# Antibody mutations against a halobacterial enamine/imine deaminase

The target, enamine/imine deaminase from Halobacteria: MEPVTTDDAPSFTDLYSLPIGQGMIHGETLHAVQLAGDPETGEIVGDTMSEQTEQTLDNIEATLEAGGSSFDDVIKVTVYVTDLDSFDAFNDVYEQYVSEPYPVRCVVEVSNLAATAMVEVAVEAAV

The starting antibody Fv, its heavy and light chains each numbered sequentially: VH: EVQLVQSGAEVKKPGSSVKVSCKASGGTFRKYYISWVRQAPGQGLEWMGVIDARRDITNYAQKFQGRVTITADESTSTAYMELSSLRSEDTAVYYCARRRRNRSESISWGQGTLVTVSS VL: NFMLTQPHSVSESPGKTVTISCTRSSGSIGDYWVQWYQQRPGSAPTTVIYENNKRPSGVPDRFSGSIDSSSNSASLTISGLKTEDEADYYCQSFGSGLLATVFGGGTKLTVL

Here is the predicted structure of the unmutated complex.
């Protein structure tokens, strides 16, 4: 198991002493989970789905790059949102980060996410 | 303080091209979107396109697709807009505007560049 | 691919309140931030409202912005109207993942 860290995404371990890693490599797969946390403070950036999606995906991209991967190597994307009515706004941002062949994806509405988060994204990528 | 300083006014012939520069002072260049907006005499604001300086991705308004090219040079903190196949209808003031990615910050405007297309 | 529709002109007397509407034709107004710009003749636009309801430093608190999800619109409200507020006002918002920008057609405010 190899942890992946970067200053270009929030580290909740470093910022708040929480038991939450940024990324983890096991075998040939990099796992990363992010929400719209500011890389320096961890506070949620933005109050619209579009703005939070941008920050979330920027954080994931930074984590992927730190692990020697990219969005082109992402196999699976799991998306948690607090309001599916905003899915089109999420998708319009998301499509800028992925290209064919697309990763498999699921999108699930949940009752709540941490703090004021409207979206949280987990990815599995080849390394 | 962020300032956007644009290149000077230009007079162009129909069929030629113009390239307008927009130099940003202050802030880290790759943390911004740079948009180009024009205003013909007596008309409203018309968006032409944008560059995402972080990802080096552009998007152009359909009206200008094929005639406009927006580029950026991070080393000089400068964005460029080039408009080709100029017509008299392209006579306008051309503005750059800068928006921060992912952070609460007001939008900054350049001073504008008058481009006159005359025969 | 959406439009922002503003009234062509509005007028009101000094000291009164005016509201300028900005209606989004498709997509939710609440999914993207709305900005408002003021432009006087011969000048570059200046931002009076950003992120729906925030004022840049130096903009008086008589300028306010709001959104209304039920009518899919944004509004700029100017209270205590002054003759210096006479200008063109543009709303602006985003689409296509924050890479598309759309301006409203502009509203000429006359202070009588």
């Amino acid at each position: 198991m190899e942890p992946v860290t970067t200053d270009d995404a929030p580290s909740f371990t470093d910022l708040y002493s929480l038991p939450i890693g940024q990324g983890m490599i096991h075998g040939e797969t990099l796992h990363a989970v992010q929400l719209a946390g500011d890389p320096e403070t961890g506070e949620i950036v933005g109050d619209t789905m579009s703005e939070q999606t941008e920050q979330t995906l920027d954080n994931i991209e930074a984590t992927l790059e730190a692990g020697g991967s990219s969005f082109d190597d992402v196999i699976k994307v799991t998306v948690y949102v607090t309001d599916l009515d905003s899915f089109d706004a999420f998708n319009d941002v998301y499509e800028q980060y992925v290209s064919e062949p697309y990763p498999v994806r699921c999108v699930v509405e949940v009752s709540n996410l941490a703090a004021t988060a409207m979206v949280e994204v987990a990815v599995e990528a080849a390394v | 303080e962020v300032q956007l300083v644009q290149s000077g006014a230009e007079v162009k012939k129909p069929g030629s091209s113009v390239k307008v520069s927009c130099k940003a002072s202050g802030g880290t260049f790759r943390k911004y979107y740079i948009s180009w907006v024009r205003q013909a005499p007596g008309q409203g604001l018309e968006w032409m396109g944008v560059i995402d300086a972080r990802r080096d991705i552009t998007n152009y308004a359909q009206k200008f697709q094929g005639r406009v090219t927006i580029t950026a040079d991070e080393s000089t903190s400068t964005a460029y807009m080039e408009l080709s196949s100029l017509r008299s209808e392209d006579t306008a003031v051309y503005y750059c505007a800068r928006r921060r990615r992912n952070r609460s910050e007001s939008i900054s405007w350049g001073q504008g560049t008058l481009v006159t297309v005359s025969s | 691919n959406f439009m922002l529709t503003q009234p062509h002109s509005v007028s009101e007397s000094p000291g009164k309140t005016v509201t300028i509407s900005c209606t989004r034709s498709s997509g939710s107004i609440g999914d993207y931030w709305v900005q408002w710009y003021q432009q006087r003749p011969g000048s570059a636009p200046t931002t009076v409202i950003y992120e729906n309801n925030k004022r840049p430093s130096g903009v008086p608190d008589r300028f306010s912005g709001s959104i209304d999800s039920s009518s899919n619109s944004a509004s700029l409200t100017i209270s205590g109207l002054k003759t210096e507020d006479e200008a063109d006002y543009y709303c602006q918002s985003f689409g296509s993942g924050l890479l598309a920008t759309v301006f409203g057609g502009g509203t000429k405010l006359t202070v009588l």

All structures and binding outcomes here are computed, and none has been checked by experiment.

## Phenylalanine in place of heavy Asn102

What does phenylalanine do at this CDR-H3 position?

Result: The mutant is predicted to bind far worse than the parent sequence. Asn102 rests against target Glu54 and Gln55 and hydrogen-bonds to Gln55 and Asp58. A phenyl ring cannot make those bonds, and the mutant has no reliable modelled placement.

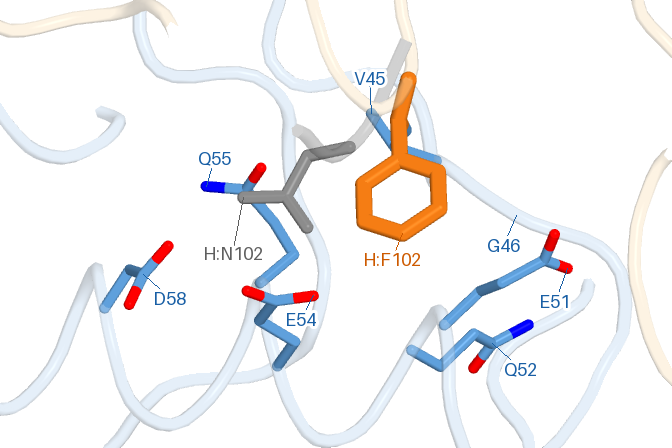
Phenylalanine (orange) in place of heavy Asn102 (gray), with target residues including Glu54, Gln55 and Asp58 in blue. In every panel, a dashed line is a polar contact in that particular model; the description keeps to bonds found in a majority of the models.

## Arginine in place of heavy Asn102

How does arginine, with its positive charge, fare here?

Result: Predicted binding is far worse, and the pose is uncertain. The charge should suit the target's acidic helix, so arginine's length may be the difficulty.

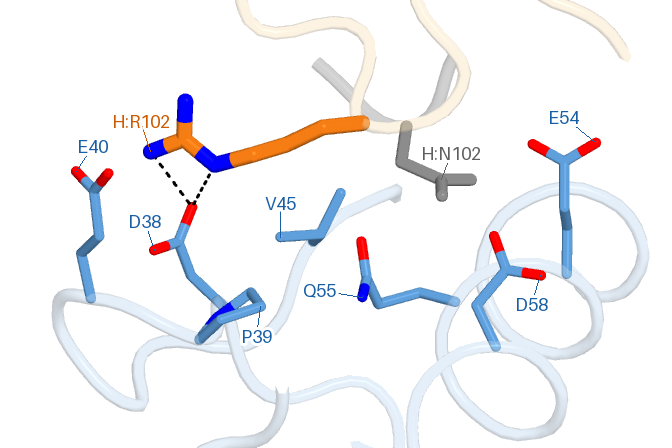
Arginine in place of heavy Asn102, with target Glu54, Gln55 and Asp58.

## Histidine in place of heavy Asn102

What about histidine, a polar ring?

Result: This mutant too is predicted to bind far worse, with no dependable pose. All three replacements are larger than asparagine, which suggests limited room. Asn102 stays.

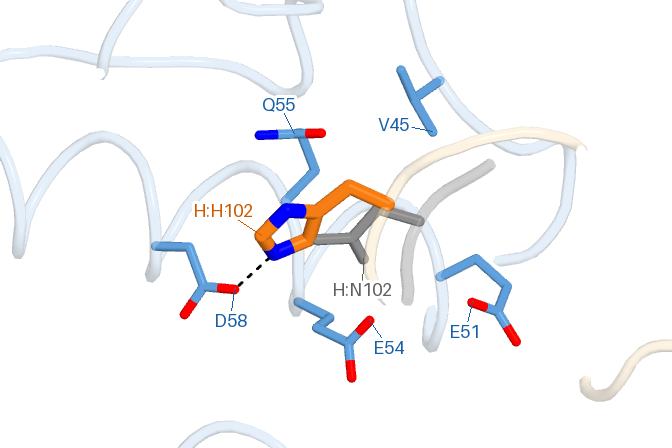
Histidine in place of heavy Asn102, with target Glu54, Gln55 and Asp58.

## Valine in place of heavy Tyr33

What happens with valine at this CDR-H1 position?

Result: The antibody is predicted to bind far worse. Tyr33 lies against target Glu54 and hydrogen-bonds to it. Valine lacks the hydroxyl and probably the reach, though its contacts remain unresolved.

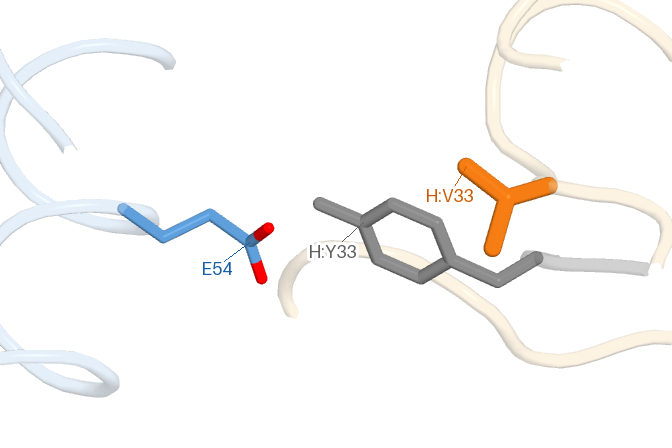
Valine in place of heavy Tyr33, with target Glu54.

## Isoleucine in place of light Leu98

How does leucine's isomer compare in CDR-L3?

Result: With isoleucine, the design is predicted to bind worse. Leu98 nestles against target Ser50, Glu51 and Glu54. Branching nearer the backbone may spoil that fit, but the mutant's pose is too uncertain to tell.

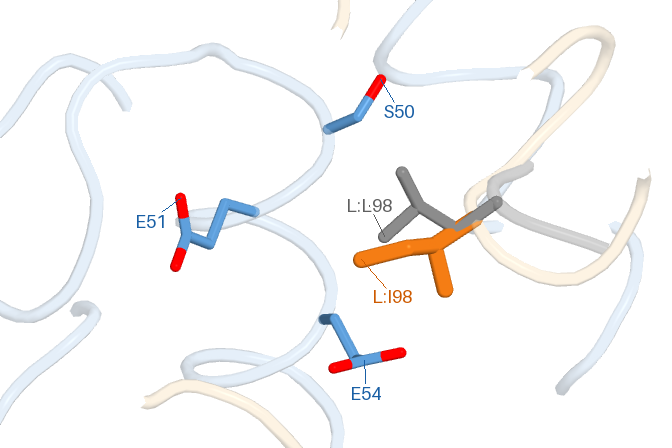
Isoleucine in place of light Leu98, with target Ser50, Glu51 and Glu54.

## Histidine in place of light Asp31

What follows when this CDR-L1 acid becomes histidine?

Result: Binding is predicted to be far worse. Asp31 hydrogen-bonds to target Ser86, touches Ala89 and bonds to Ser50 through its own backbone. The bulkier ring may disturb this arrangement, although the mutant cannot be placed reliably.

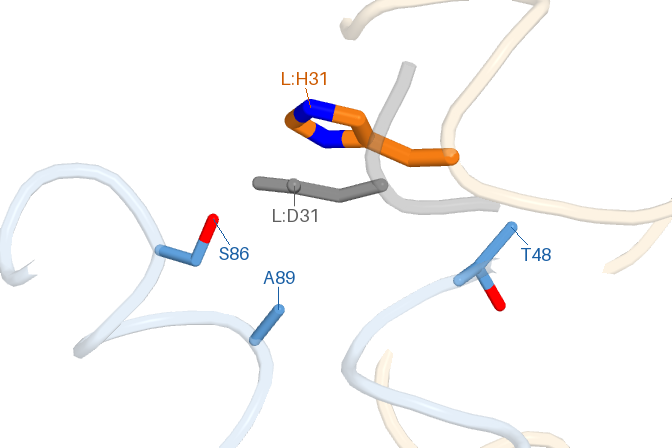
Histidine in place of light Asp31, with target Thr48, Ser86 and Ala89.

## Threonine in place of heavy Arg55

How does threonine serve at this CDR-H2 position?

Result: The mutant is predicted to bind far worse, and its placement is doubtful. Arg55 forms a salt bridge with target Glu61, hydrogen-bonds to the Gln96 backbone and leans on Tyr97. Short, neutral threonine is unlikely to do all three.

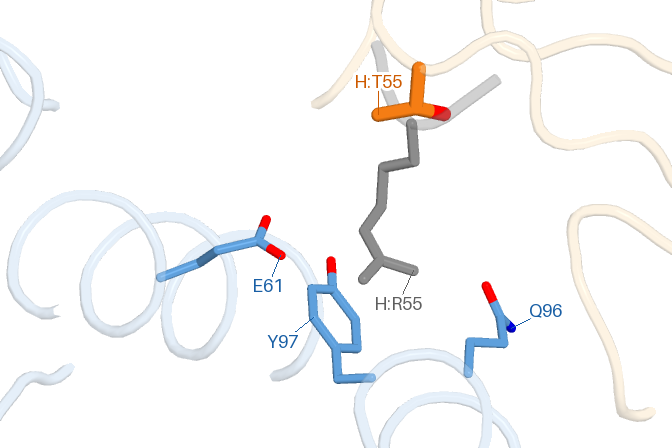
Threonine in place of heavy Arg55, overlaid on the parent's pose, with target Glu61, Gln96 and Tyr97.

## Histidine in place of heavy Arg101

What does histidine bring to this CDR-H3 site?

Result: It gives far worse predicted binding and no trustworthy pose. Arg101 lies along target Glu54 and forms salt bridges with both Glu54 and Asp58. Histidine, shorter and mostly uncharged, probably cannot span the pair. The parent sequence is still the starting one.

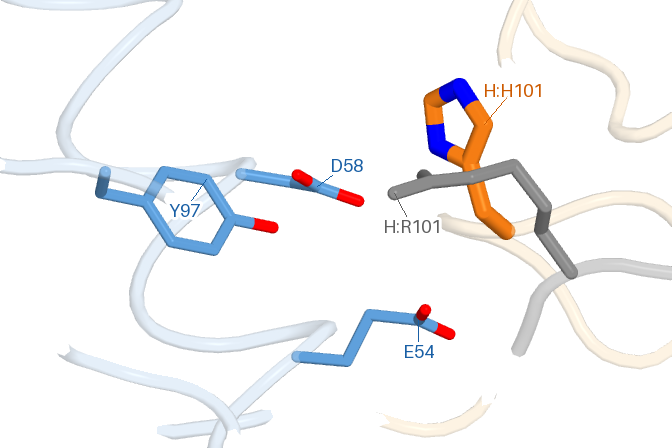
Histidine in place of heavy Arg101, with target Glu54, Asp58 and Tyr97.

## Tyrosine in place of light Trp33

What comes of exchanging one aromatic for another at this framework position?

Result: The tyrosine mutant is predicted to bind far better and becomes the parent sequence. Tryptophan covers target Gly46, Asp47, Thr48 and Glu51 and hydrogen-bonds to Asp47. Tyrosine keeps all but the Gly46 contact and adds a bond to the Asp47 backbone.

Elsewhere, light Asp31 gains a backbone-to-backbone bond with target Ser50, and the light Ser96 backbone bonds to target Gln96. The smaller ring may let the light chain settle more snugly.

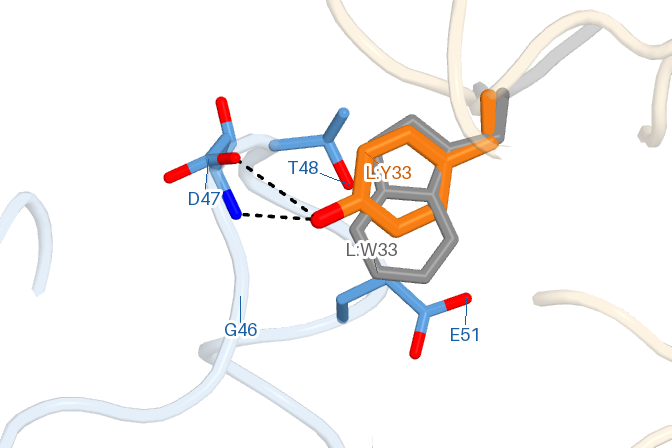
Tyrosine in place of light Trp33, with target Gly46, Asp47, Thr48 and Glu51.

## Arginine in place of light Gly30

What if this CDR-L1 glycine becomes arginine?

Result: The design is predicted to bind better, and the mutation is kept. Glycine only grazes target Thr48, whereas arginine reaches a salt bridge with Asp83 in a target loop. That apparently outweighs two lost hydrogen bonds, from heavy Asn102 to target Gln55 and from light Ser96 to target Gln96.

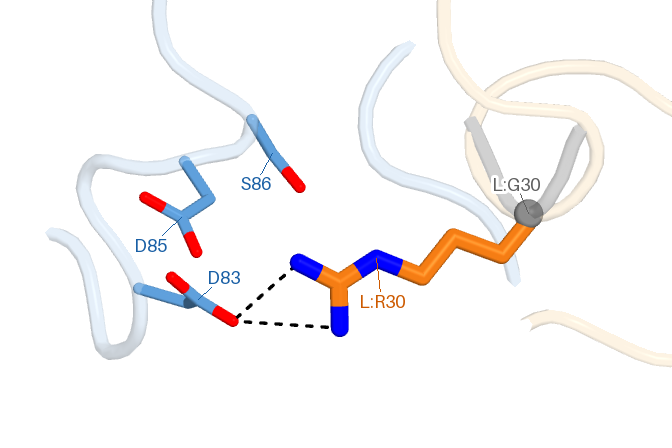
Arginine in place of light Gly30, with target Asp83, Asp85 and Ser86.

## Leucine in place of heavy Ala53, methionine in place of light Thr101

What do larger hydrophobic side chains do in CDR-H2 and CDR-L3?

Result: This mutant is predicted to bind better, so both mutations join the parent sequence. Neither position touches the target consistently, before or after, so direct contacts do not explain the gain, and neither mutation can be credited alone. Heavy Arg54 gains a bond to the target Asp58 backbone, while light Gly97 shifts its backbone bond from target Gln96 to Asp92.

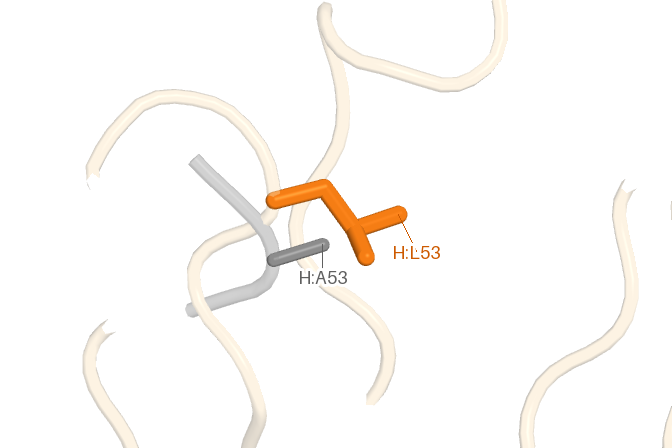
Leucine in place of heavy Ala53, with no target residue near enough to draw.

## Threonine in place of light Arg30, tyrosine in place of light Leu99

How do these CDR-L1 and CDR-L3 mutations combine?

Result: Predicted binding is about the same, and neither is kept. Threonine gives up arginine's bridge to target Asp83 and its hydrogen bond to Ser86, merely brushing Thr48. Tyrosine rests on target Gln96 as leucine does. It may offset the loss, or the bridge may matter little here.

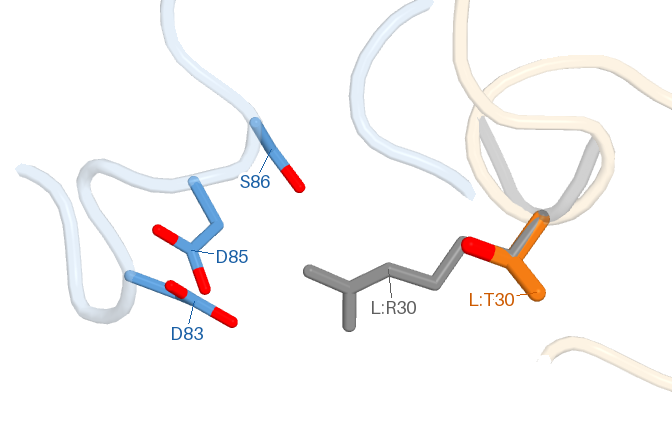
Threonine in place of light Arg30, with target Asp83, Asp85 and Ser86.

## Lysine in place of light Tyr32, tyrosine in place of light Gly97

What happens when CDR-L1 gains a charge and CDR-L3 a ring?

Result: The mutant is predicted to bind far worse and is set aside. Lys32 still touches target Ser50 and turns a hydrogen bond with Asp92 into a salt bridge, but loses Ala89. The new tyrosine keeps the backbone bond to target Asp92 and adds contact with Glu95 and Gln96.

Meanwhile, light Asp31 lets go of target Ser86. A looser CDR-L1 fit could be responsible, though either mutation might cause it.

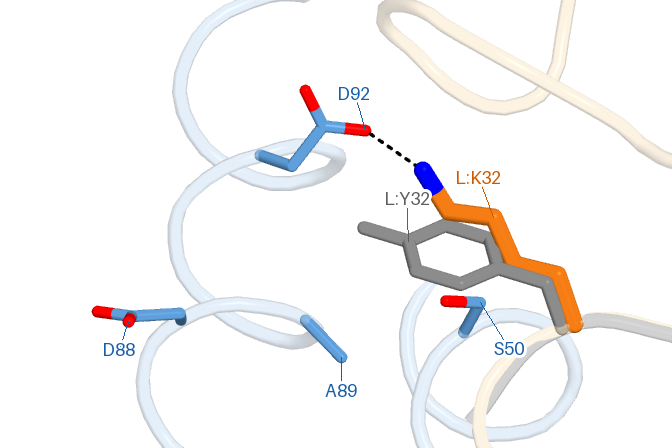
Lysine in place of light Tyr32, with target Ser50, Ala89 and Asp92.

## Arginine in place of heavy Tyr33, asparagine in place of heavy Arg54

What if a positive charge moves from CDR-H2 to CDR-H1?

Result: The mutant is predicted to bind about as well, and the parent sequence stands. Arg33 forms a salt bridge with target Glu54, replacing tyrosine's hydrogen bond and packing, while Asn54 loses the bridges to Asp58 and Glu61. Light Tyr33 also drops a bond to target Asp47. Gains and losses may roughly cancel.

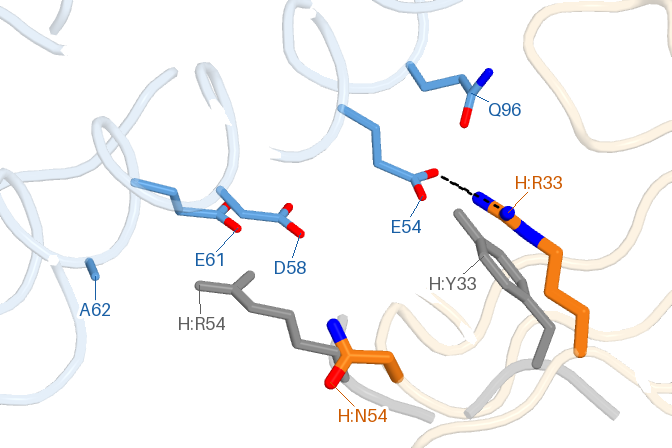
Arginine in place of heavy Tyr33 and asparagine in place of heavy Arg54, with target Glu54, Asp58 and Glu61.

## Asparagine in place of heavy Arg54, aspartate in place of heavy Arg101

How does that CDR-H2 asparagine pair with an aspartate in CDR-H3?

Result: Binding is predicted to be worse, and neither mutation is retained. Asn54 only skims target Asp58, and Asp101 puts negative charge beside target Glu54 and Asp58. Lost salt bridges and repulsion plausibly outweigh a new bridge from heavy Arg99 to target Glu54, though each mutation's share is unknown.

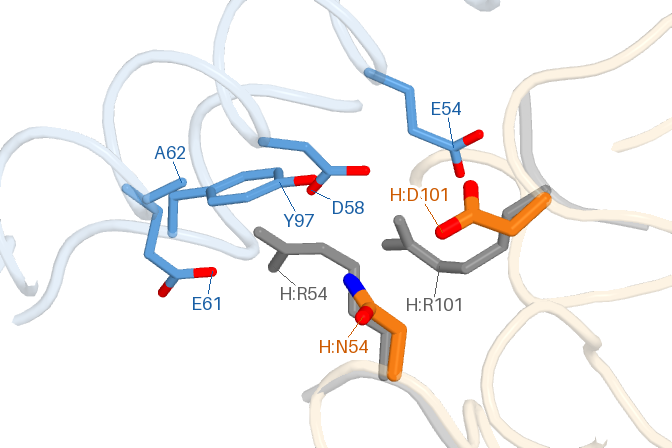
Asparagine in place of heavy Arg54 and aspartate in place of heavy Arg101, with target Glu54, Asp58 and Glu61.

## The resulting design and the target's preferences

The best design carries light Arg30, Tyr33 and Met101 with heavy Leu53, and is predicted to bind far better than the start.

Its sequence: VH: EVQLVQSGAEVKKPGSSVKVSCKASGGTFRKYYISWVRQAPGQGLEWMGVIDLRRDITNYAQKFQGRVTITADESTSTAYMELSSLRSEDTAVYYCARRRRNRSESISWGQGTLVTVSS VL: NFMLTQPHSVSESPGKTVTISCTRSSGSIRDYYVQWYQQRPGSAPTTVIYENNKRPSGVPDRFSGSIDSSSNSASLTISGLKTEDEADYYCQSFGSGLLAMVFGGGTKLTVL

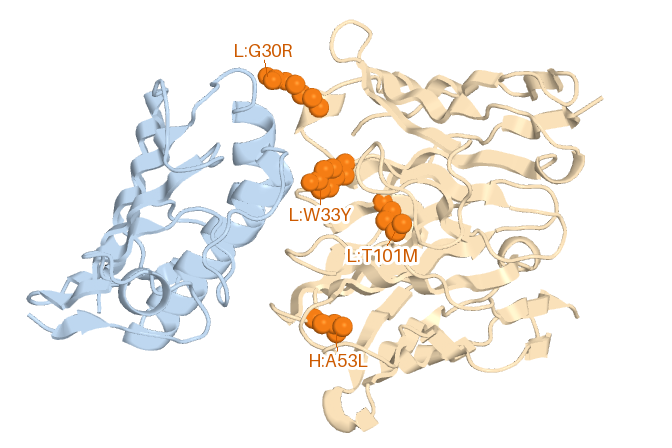
The final complex, target pale blue and binder pale orange, with side chains that differ from the start as orange spheres.

The predictions favor long, positive side chains facing the acidic helix that bears target Glu54, Asp58 and Glu61. Heavy Arg55 and Arg101 have the clearest support, with Arg54 alongside. Heavy position 102 suits compact asparagine, and heavy position 33 suits a long hydrogen-bond donor that reaches target Glu54.

On the light chain, they favor tyrosine at position 33 against the target's Asp47 loop, with Asp31, Leu98 and probably Tyr32 preserved. Light Arg30 improves predicted binding but may be replaceable, while heavy Leu53 and light Met101 are supported only as a pair.

They disfavor bulk at heavy position 102, shorter neutral replacements for heavy Tyr33, Arg55 or Arg101, and probably negative charge facing the acidic helix. Positive charge alone is not enough: it appears to help only where the side chain also fits.